One phenylalanine gives this site its character: it is the only aromatic residue in a patch made mostly of lysines, small polar residues and a few aliphatic side chains. The target is a glutaredoxin family protein from Weissella viridescens, and the binder is a nanobody. Nothing here has been made or tested in a laboratory: every structure is computed, and every effect on binding is a prediction.

Target sequence: MEVTVYSKNNCGKCSFVKNNLKQFGVDFKEINVDEDDKERAKLNAKGISSMPYVEYEGGSFTGVDIIGLKAIKELANDL

Starting nanobody: QVQLQESGGGLVQPGGSLRLSCAASGSSISDYNMGWYRQPPGKQREWVATIFSDGDITYADSVKGRFAISRDNAKNTVYLQMNDLKPEDTAVYYCNAFRGERMSWGQGTQVTVSS

This is the structural model for those sequences.
């Protein structure tokens, strides 16, 4: 399962999401948009301006989304 | 860096209330995201509530409407007001703090809800 977390510097909500994924044993890619202007522009073009932004096989979400985090955990347990 | 000490746990009957406190030292909590976790007997630690440094609050579904997290930066303290307590709320409750990826944890305070 491929999970991508888009983050920014000094982002407690980003840290919360990453820590949850680590606790689930889920590997993820992190893209820090403060270090990648092209990725920031790409997200802005999609209407995504809030971090964290999480993409996974079952969908995507922004911010702290407990339902989304549970969905990722359940998908990881099926593998 | 930041050190945390929980208090306010105890024995309470179903339907009762408790207020947990988490006193912080070593650093001001104003820049920290603060949270509560709990570990029920024989189970893994589970998340309860978080108050972020920007003031946003989020709760686990099992406690929404019954628990309230708050902070008092002047007292360097975080609270968890627990109302309408149920036997399944029985656990050791831990306070935590983070502002990067490193989490600091307290020692825990026991809450027992029993008739």
């Amino acid at each position: 399962m491929e999970v991508t977390v888009y983050s920014k510097n000094n982002c407690g909500k980003c840290s919360f999401v990453k820590n949850n994924l680590k606790q689930f044993g889920v590997d993820f890619k992190e893209i820090n948009v403060d270090e990648d202007d092209k990725e920031r522009a790409k997200l802005n073009a999609k209407g995504i301006s809030s971090m964290p932004y999480v993409e996974y096989e079952g969908g995507s979400f922004t911010g702290v989304d407990i339902i989304g985090l549970k969905a990722i955990k359940e998908l990881a347990n099926d593998l | 860096q930041v050190q945390l000490q929980e208090s306010g746990g105890g024995l309470v009957q179903p339907g009762g209330s408790l207020r947990l406190s988490c006193a912080a030292s070593g650093s001001s909590i104003s820049d920290y995201n603060m949270g509560w976790y709990r570990q029920p007997p024989g189970k893994q630690r589970e998340w309860v509530a978080t108050i972020f440094s920007d003031g946003d609050i989020t709760y686990a579904d099992s406690v929404k409407g019954r628990f309230a997290i708050s902070r008092d930066n002047a007292k360097n303290t975080v609270y968890l007001q627990m109302n309408d307590l149920k036997p399944e709320d029985t656990a050791v409750y831990y306070c935590n703090a983070f502002r990067g990826e490193r989490m600091s944890w307290g020692q825990g305070t026991q809450v027992t809800v029993s008739s």

Numbers run sequentially along each chain, so they may differ from standard antibody numbering. The phenylalanine is target Phe16, with Lys13, Ser15 and Lys18 close by in sequence. Each variant is compared with the reference, meaning the best design so far.

### Asp56Pro + Gly100Leu

This variant pairs a substitution in CDR2 with one in CDR3, and it is less likely to bind than the starting design, by the model. Neither design is placed on the target with any confidence, so there are no contacts to explain the difference. The starting design remains the reference.

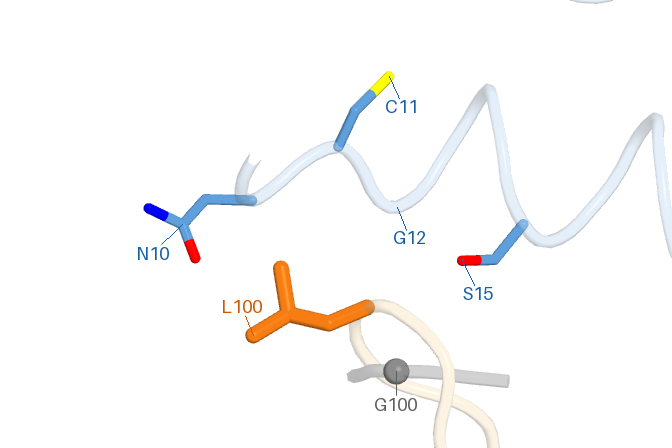
Gly100Leu near target residues Asn10, Cys11, Gly12 and Ser15, with the old side chain in gray, the new one in orange and the target in blue. Only one of the repeated predictions is pictured each time, with dashes for its possible hydrogen bonds; the text goes by what most predictions agree on, which may be fewer bonds.

### Thr50Val

The substitution is in CDR2, and predicted affinity is much higher. The model now settles on a clear pose, in which binder Val50 lies against target Phe16. Valine is about the size of threonine but has a methyl group in place of the hydroxyl, which probably suits an aromatic neighbor better. Val50 is carried forward in the new reference.

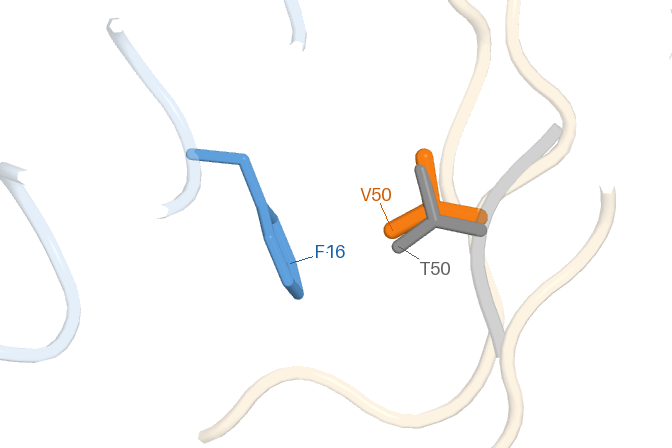
Thr50Val beside target Phe16.

### Asp56Tyr

This single CDR2 substitution is predicted to be very harmful. In the reference, binder Asp56 rests against target Lys13 and forms a salt bridge with it. Tyrosine has no negative charge to offer that lysine, a likely reason why the confident pose disappears. The reference keeps Asp56.

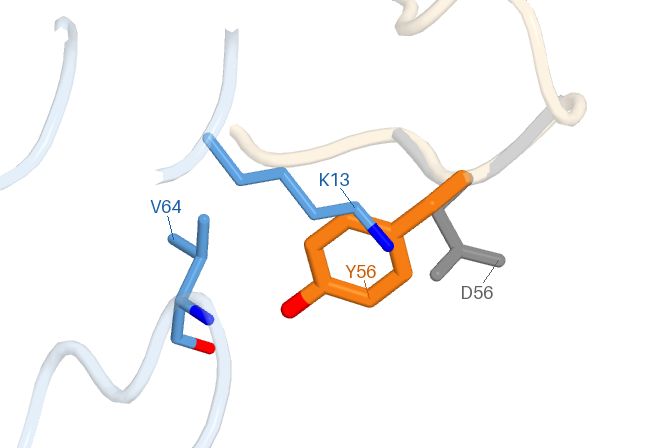
Asp56Tyr laid onto the earlier design's pose, with target Lys13 and Val64.

### Phe98Glu + Gly100Tyr

Both substitutions are in CDR3, and together they come out behind in the prediction. Binder Phe98 sits against target Gly12 in the reference, while Glu98 makes only slight contact with Gly12 and Ser15. At position 100, a backbone hydrogen bond to Ser15 gives way to a glancing touch on Asn10. Binder Phe52 gains contact with Gly12, evidently not enough to compensate. The two effects cannot be separated, and the reference stands.

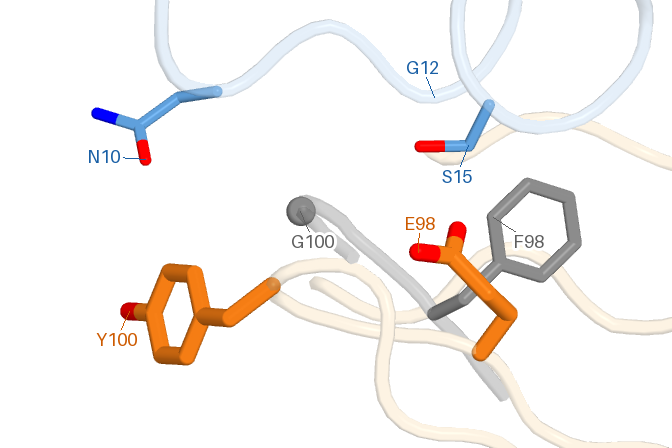
Phe98Glu and Gly100Tyr near target Asn10, Gly12 and Ser15.

### Phe52Tyr + Glu101Tyr

With one change in CDR2 and one in CDR3, this variant is far less likely to bind, by the model. Binder Phe52 had covered target Lys13, Phe16 and Val64, and Glu101 had paired with Lys18, though it also lay near the like-charged target Glu30. No reliable pose remains. Losing the negative charge opposite Lys18 may contribute, but the pair does not show which substitution matters more. The reference is unchanged.

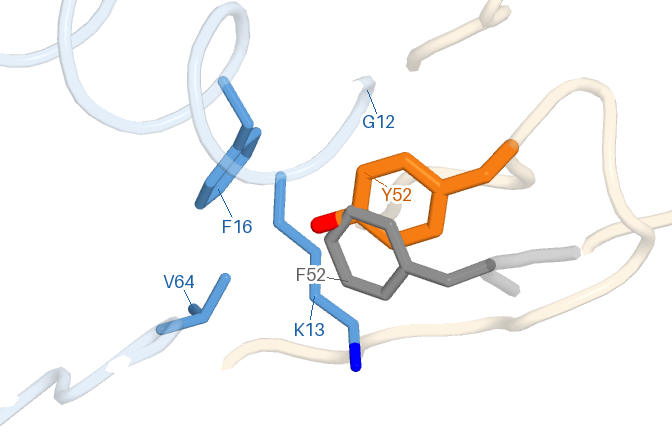
Phe52Tyr with target Gly12, Lys13, Phe16 and Val64.

### Asn33Leu + Val50Ser

Predicted affinity is much lower for this combination of a CDR1 and a CDR2 substitution. Binder Asn33 makes only marginal contact with target Gly12, whereas Val50 lies on Phe16. Serine is smaller and more polar than valine, so it probably offers that ring less. The model finds no dependable pose, and Asn33Leu may share the blame. Neither change is kept.

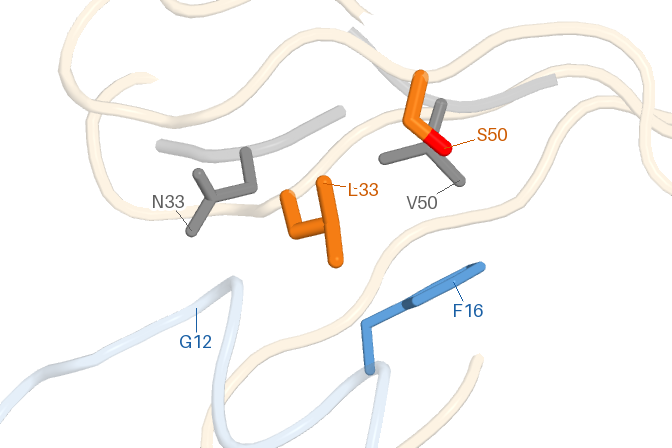
Asn33Leu and Val50Ser near target Gly12 and Phe16.

### Val50Phe + Thr58Phe

Two CDR2 positions receive phenylalanine here, and the result is predicted to be very harmful. Binder Val50 and Thr58 both contact target Phe16 in the reference, and Thr58 also reaches Val64. Phenylalanine is hydrophobic but much larger than either residue, so crowding is a plausible cause of the lost pose. Which position suffers more is unknown. The reference stays.

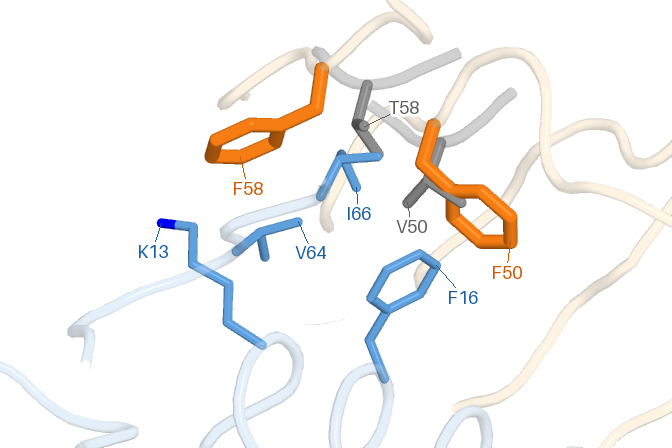
Val50Phe and Thr58Phe near target Lys13, Phe16, Val64 and Ile66.

### Thr58Ser

This lone CDR2 substitution comes out far behind in the prediction. Binder Thr58 rests on target Phe16 and Val64, and serine keeps the hydroxyl but lacks the methyl group. That small loss of hydrophobic surface may be what matters, since the model can no longer place the binder confidently. Thr58 stays in the reference.

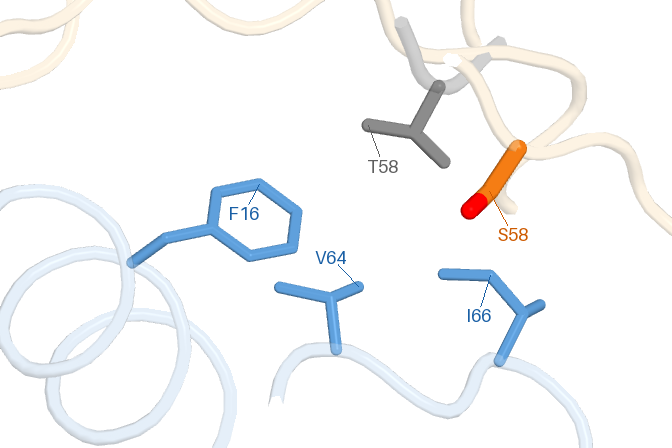
Thr58Ser near target Phe16, Val64 and Ile66.

### Phe52Tyr + Asp56Thr

These two CDR2 substitutions leave the variant far less likely to bind, by the model. Phe52 contacts target Lys13, Phe16 and Val64, while Asp56 holds Lys13 through a salt bridge. Threonine cannot supply that charge, which may help explain the missing pose. The part played by Phe52Tyr remains unresolved, as this is the second time it has been tried alongside another change. Both original residues are retained.

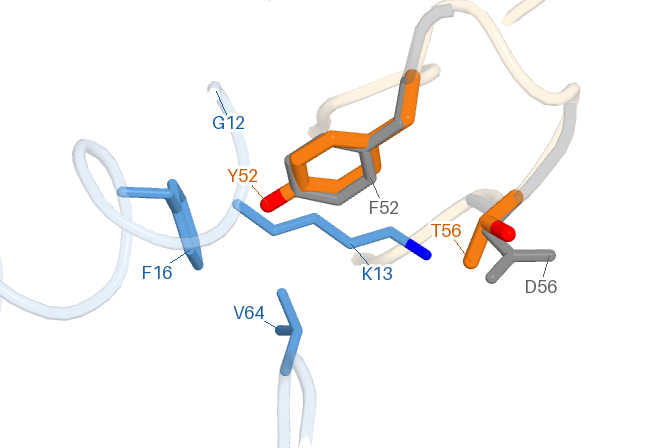
Phe52Tyr and Asp56Thr laid onto the earlier design's pose, with target Gly12, Lys13, Phe16 and Val64.

### Arg99His + Gly100Ser

Predicted affinity drops sharply with this CDR3 pair, even though a pose survives. Ser100 keeps the backbone hydrogen bond to target Ser15 and adds a hydrogen bond to Asn10, and binder Phe52 gains contact with Gly12. On the other side, Arg99 had brushed Asn10, Cys11 and Gly12, and His99 holds nothing steadily. Thr58 also loses Phe16, and Glu101 loses its salt bridge with Lys18. Those losses probably outweigh the new polar contact. The reference does not change.

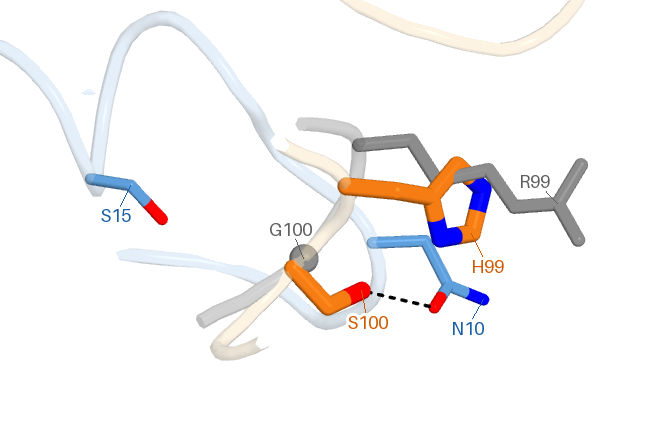
Arg99His and Gly100Ser near target Asn10 and Ser15.

### Asn33Leu + Glu101Tyr

This CDR1 and CDR3 combination is predicted to be very harmful. Asn33 touches target Gly12 only lightly, but Glu101 makes a salt bridge with Lys18 that an uncharged tyrosine cannot replace. That is a reasonable suspect for the uncertain placement, though the pair leaves the question open. The reference carries on as before.

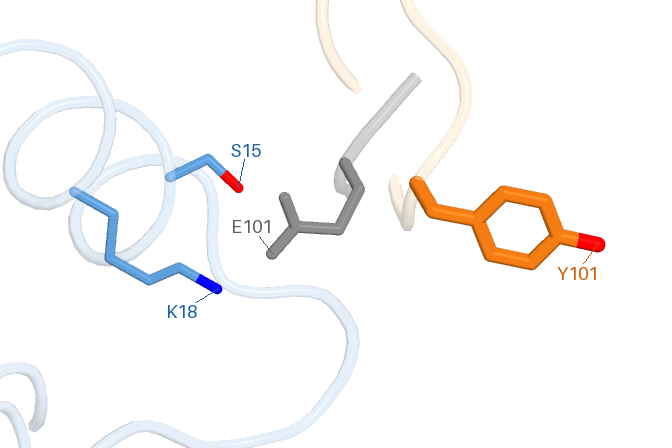
Glu101Tyr laid onto the earlier design's pose, with target Ser15 and Lys18.

### Asp54Ser + Arg99Lys

One substitution in CDR2 and one in CDR3 give a variant that is far less likely to bind, by the model. Binder Asp54 forms a salt bridge with target Lys13, and serine has no charge with which to do so. Arg99 makes only light contact with Asn10, Cys11 and Gly12, and lysine preserves its positive charge. The lost salt bridge is thus the more obvious explanation, but not a proven one, for the absence of a trustworthy pose. Both substitutions are dropped.

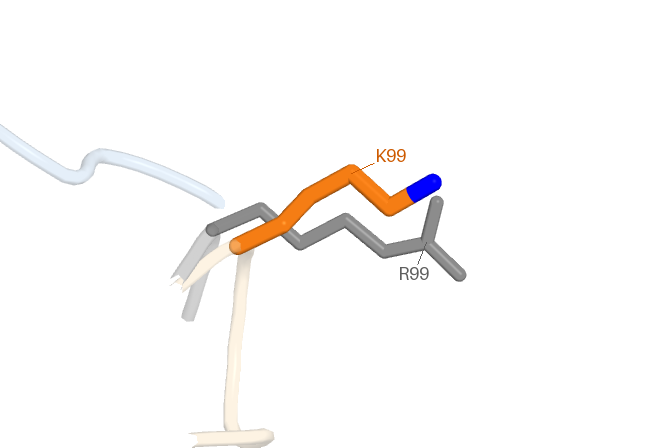
Arg99Lys laid onto the earlier design's pose, with no target residue close enough to be drawn.

### Gly100Asp + Glu101Asp

Two neighboring CDR3 residues become aspartate, and the variant comes out far ahead in the prediction. Asp100 keeps the backbone hydrogen bond to target Ser15. Asp101 keeps the salt bridge with Lys18 and adds hydrogen bonds to Ser15 from both its backbone and its side chain, while still lying near Glu30. The shorter acidic side chain may suit this spot better, although the share due to each substitution is unknown. Both aspartates enter the new reference.

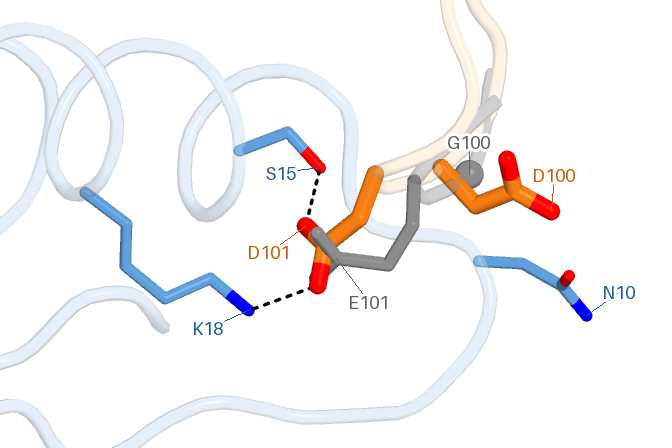
Gly100Asp and Glu101Asp near target Asn10, Ser15 and Lys18.

### Val50Thr + Arg102Ala

This CDR2 and CDR3 pair is predicted to be very harmful. Thr50 only grazes target Phe16, where Val50 had lain firmly against it. Position 102 has no steady contact before or after. Elsewhere, binder Trp47 loses a hydrogen bond to Asn20, Thr58 loses Phe16 and Asp101 loses its backbone hydrogen bond to Ser15, while Met103 gains contact with Asn19. Threonine's greater polarity is a likely factor, in line with the earlier single Thr50Val result. The reference keeps Val50 and Arg102.

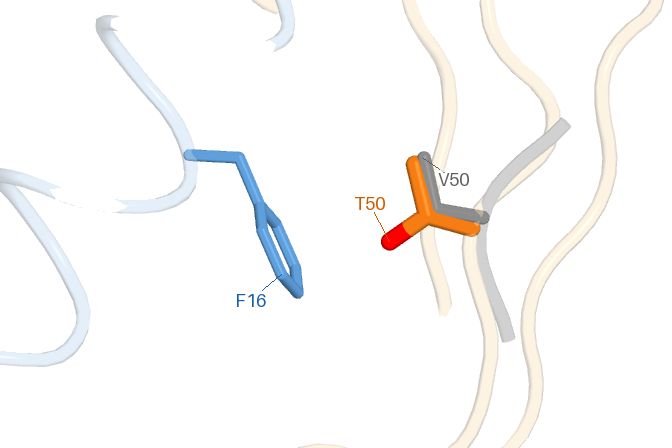
Val50Thr beside target Phe16.

### Asn33Lys

Tested alone, this CDR1 substitution makes predicted affinity much lower. Asn33 contacts target Gly12 only weakly, so little is lost directly. Lysine, however, brings a long, positively charged side chain to a surface already rich in lysines, and repulsion may be why no firm pose emerges. Asn33 remains.

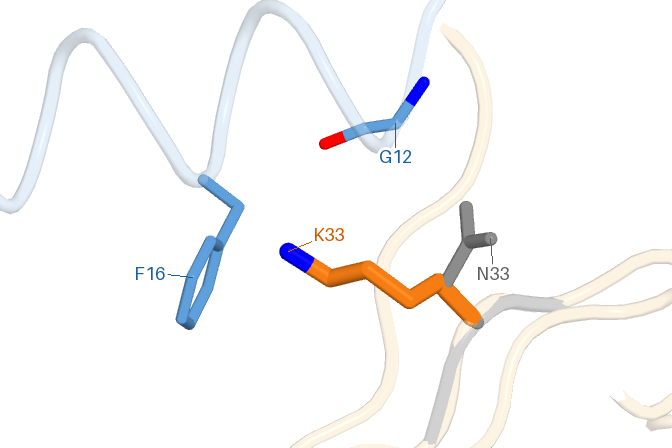
Asn33Lys laid onto the earlier design's pose, with target Gly12 and Phe16.

### Phe52Leu + Asp56Arg

Here two CDR2 substitutions come out far behind in the prediction, and the binder shifts to a different pose. Phe52 had covered target Lys13, Phe16 and Val64, but Leu52 barely meets Asp37. Asp56 had paired with Lys13, and Arg56 now pairs with Asp37 instead. Reversing the charge at position 56 probably disfavors the old placement beside Lys13. The effect of each change alone is unknown, and the reference is kept.

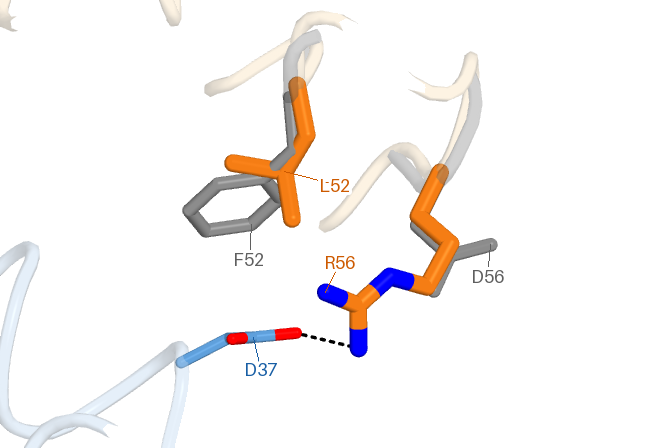
Phe52Leu and Asp56Arg near target Asp37, with the old binder laid onto the new pose.

### Asp56Gln + Thr58Val

Both substitutions are in CDR2, and the variant is more likely to bind, by the model. Gln56 gives up the salt bridge with target Lys13 but makes hydrogen bonds to Lys13 and to the backbone of Val64. Position 58 moves from Phe16 to Ile66, where valine's extra hydrophobic character probably helps. Binder Phe98 also gains Phe16, Arg99 gains a backbone-to-backbone hydrogen bond with Gly12, and Asp101 no longer sits close to Glu30. The gain belongs to the pair, and both substitutions are adopted.

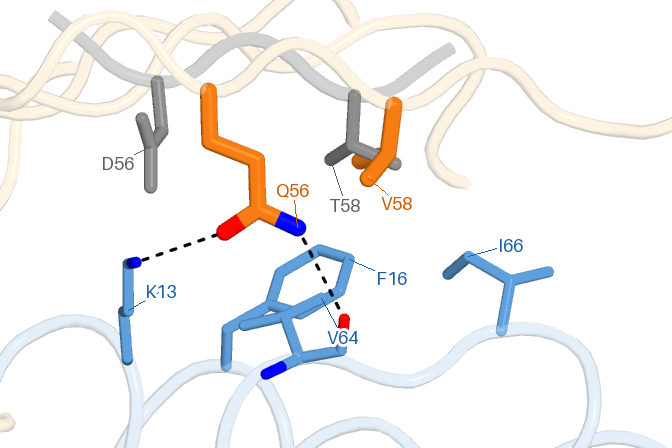
Asp56Gln and Thr58Val near target Lys13, Phe16, Val64 and Ile66.

### The final design

The overall best is this last reference, which is far more likely to bind than the starting design, by the model, and has a confident predicted pose.

Final nanobody: QVQLQESGGGLVQPGGSLRLSCAASGSSISDYNMGWYRQPPGKQREWVAVIFSDGQIVYADSVKGRFAISRDNAKNTVYLQMNDLKPEDTAVYYCNAFRDDRMSWGQGTQVTVSS

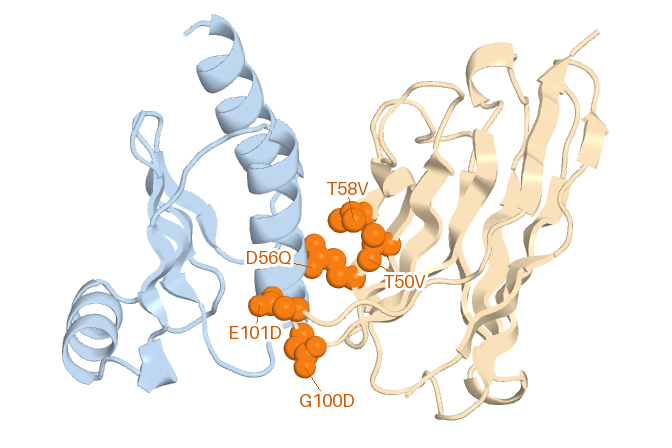
The whole final complex, with the target in pale blue, the binder in pale orange and the side chains that differ from the start as orange spheres.

### What this target wants from a binder

The predictions favor a hydrophobic center with acidic and polar contacts around it. Around target Phe16, position 50 wants a compact aliphatic side chain: valine does well, threonine and serine seem too polar, and phenylalanine is probably too big. Position 58 follows a similar pattern, with valine favored as part of a pair and serine clearly poor on its own. Phe52 and Phe98 are best left alone, although their replacements were only ever tried in combinations. Trp47 in the framework adds contacts with Phe16, Ile66 and Asn20.

The target's lysines call for acidic partners: Asp54 for Lys13, Asp101 for Lys18 and framework Asp61 for Lys70. Position 56 is more flexible, since glutamine can serve Lys13 through hydrogen bonding, but tyrosine fails there alone. At position 100, aspartate is favored alongside Asp101, with the backbone contact to Ser15 preserved. Asn33 should stay, even though its own contact is slight. Above all, the predictions advise against adding positive charge near the lysines, putting bulky residues against Phe16, or giving up an acidic contact without a polar replacement.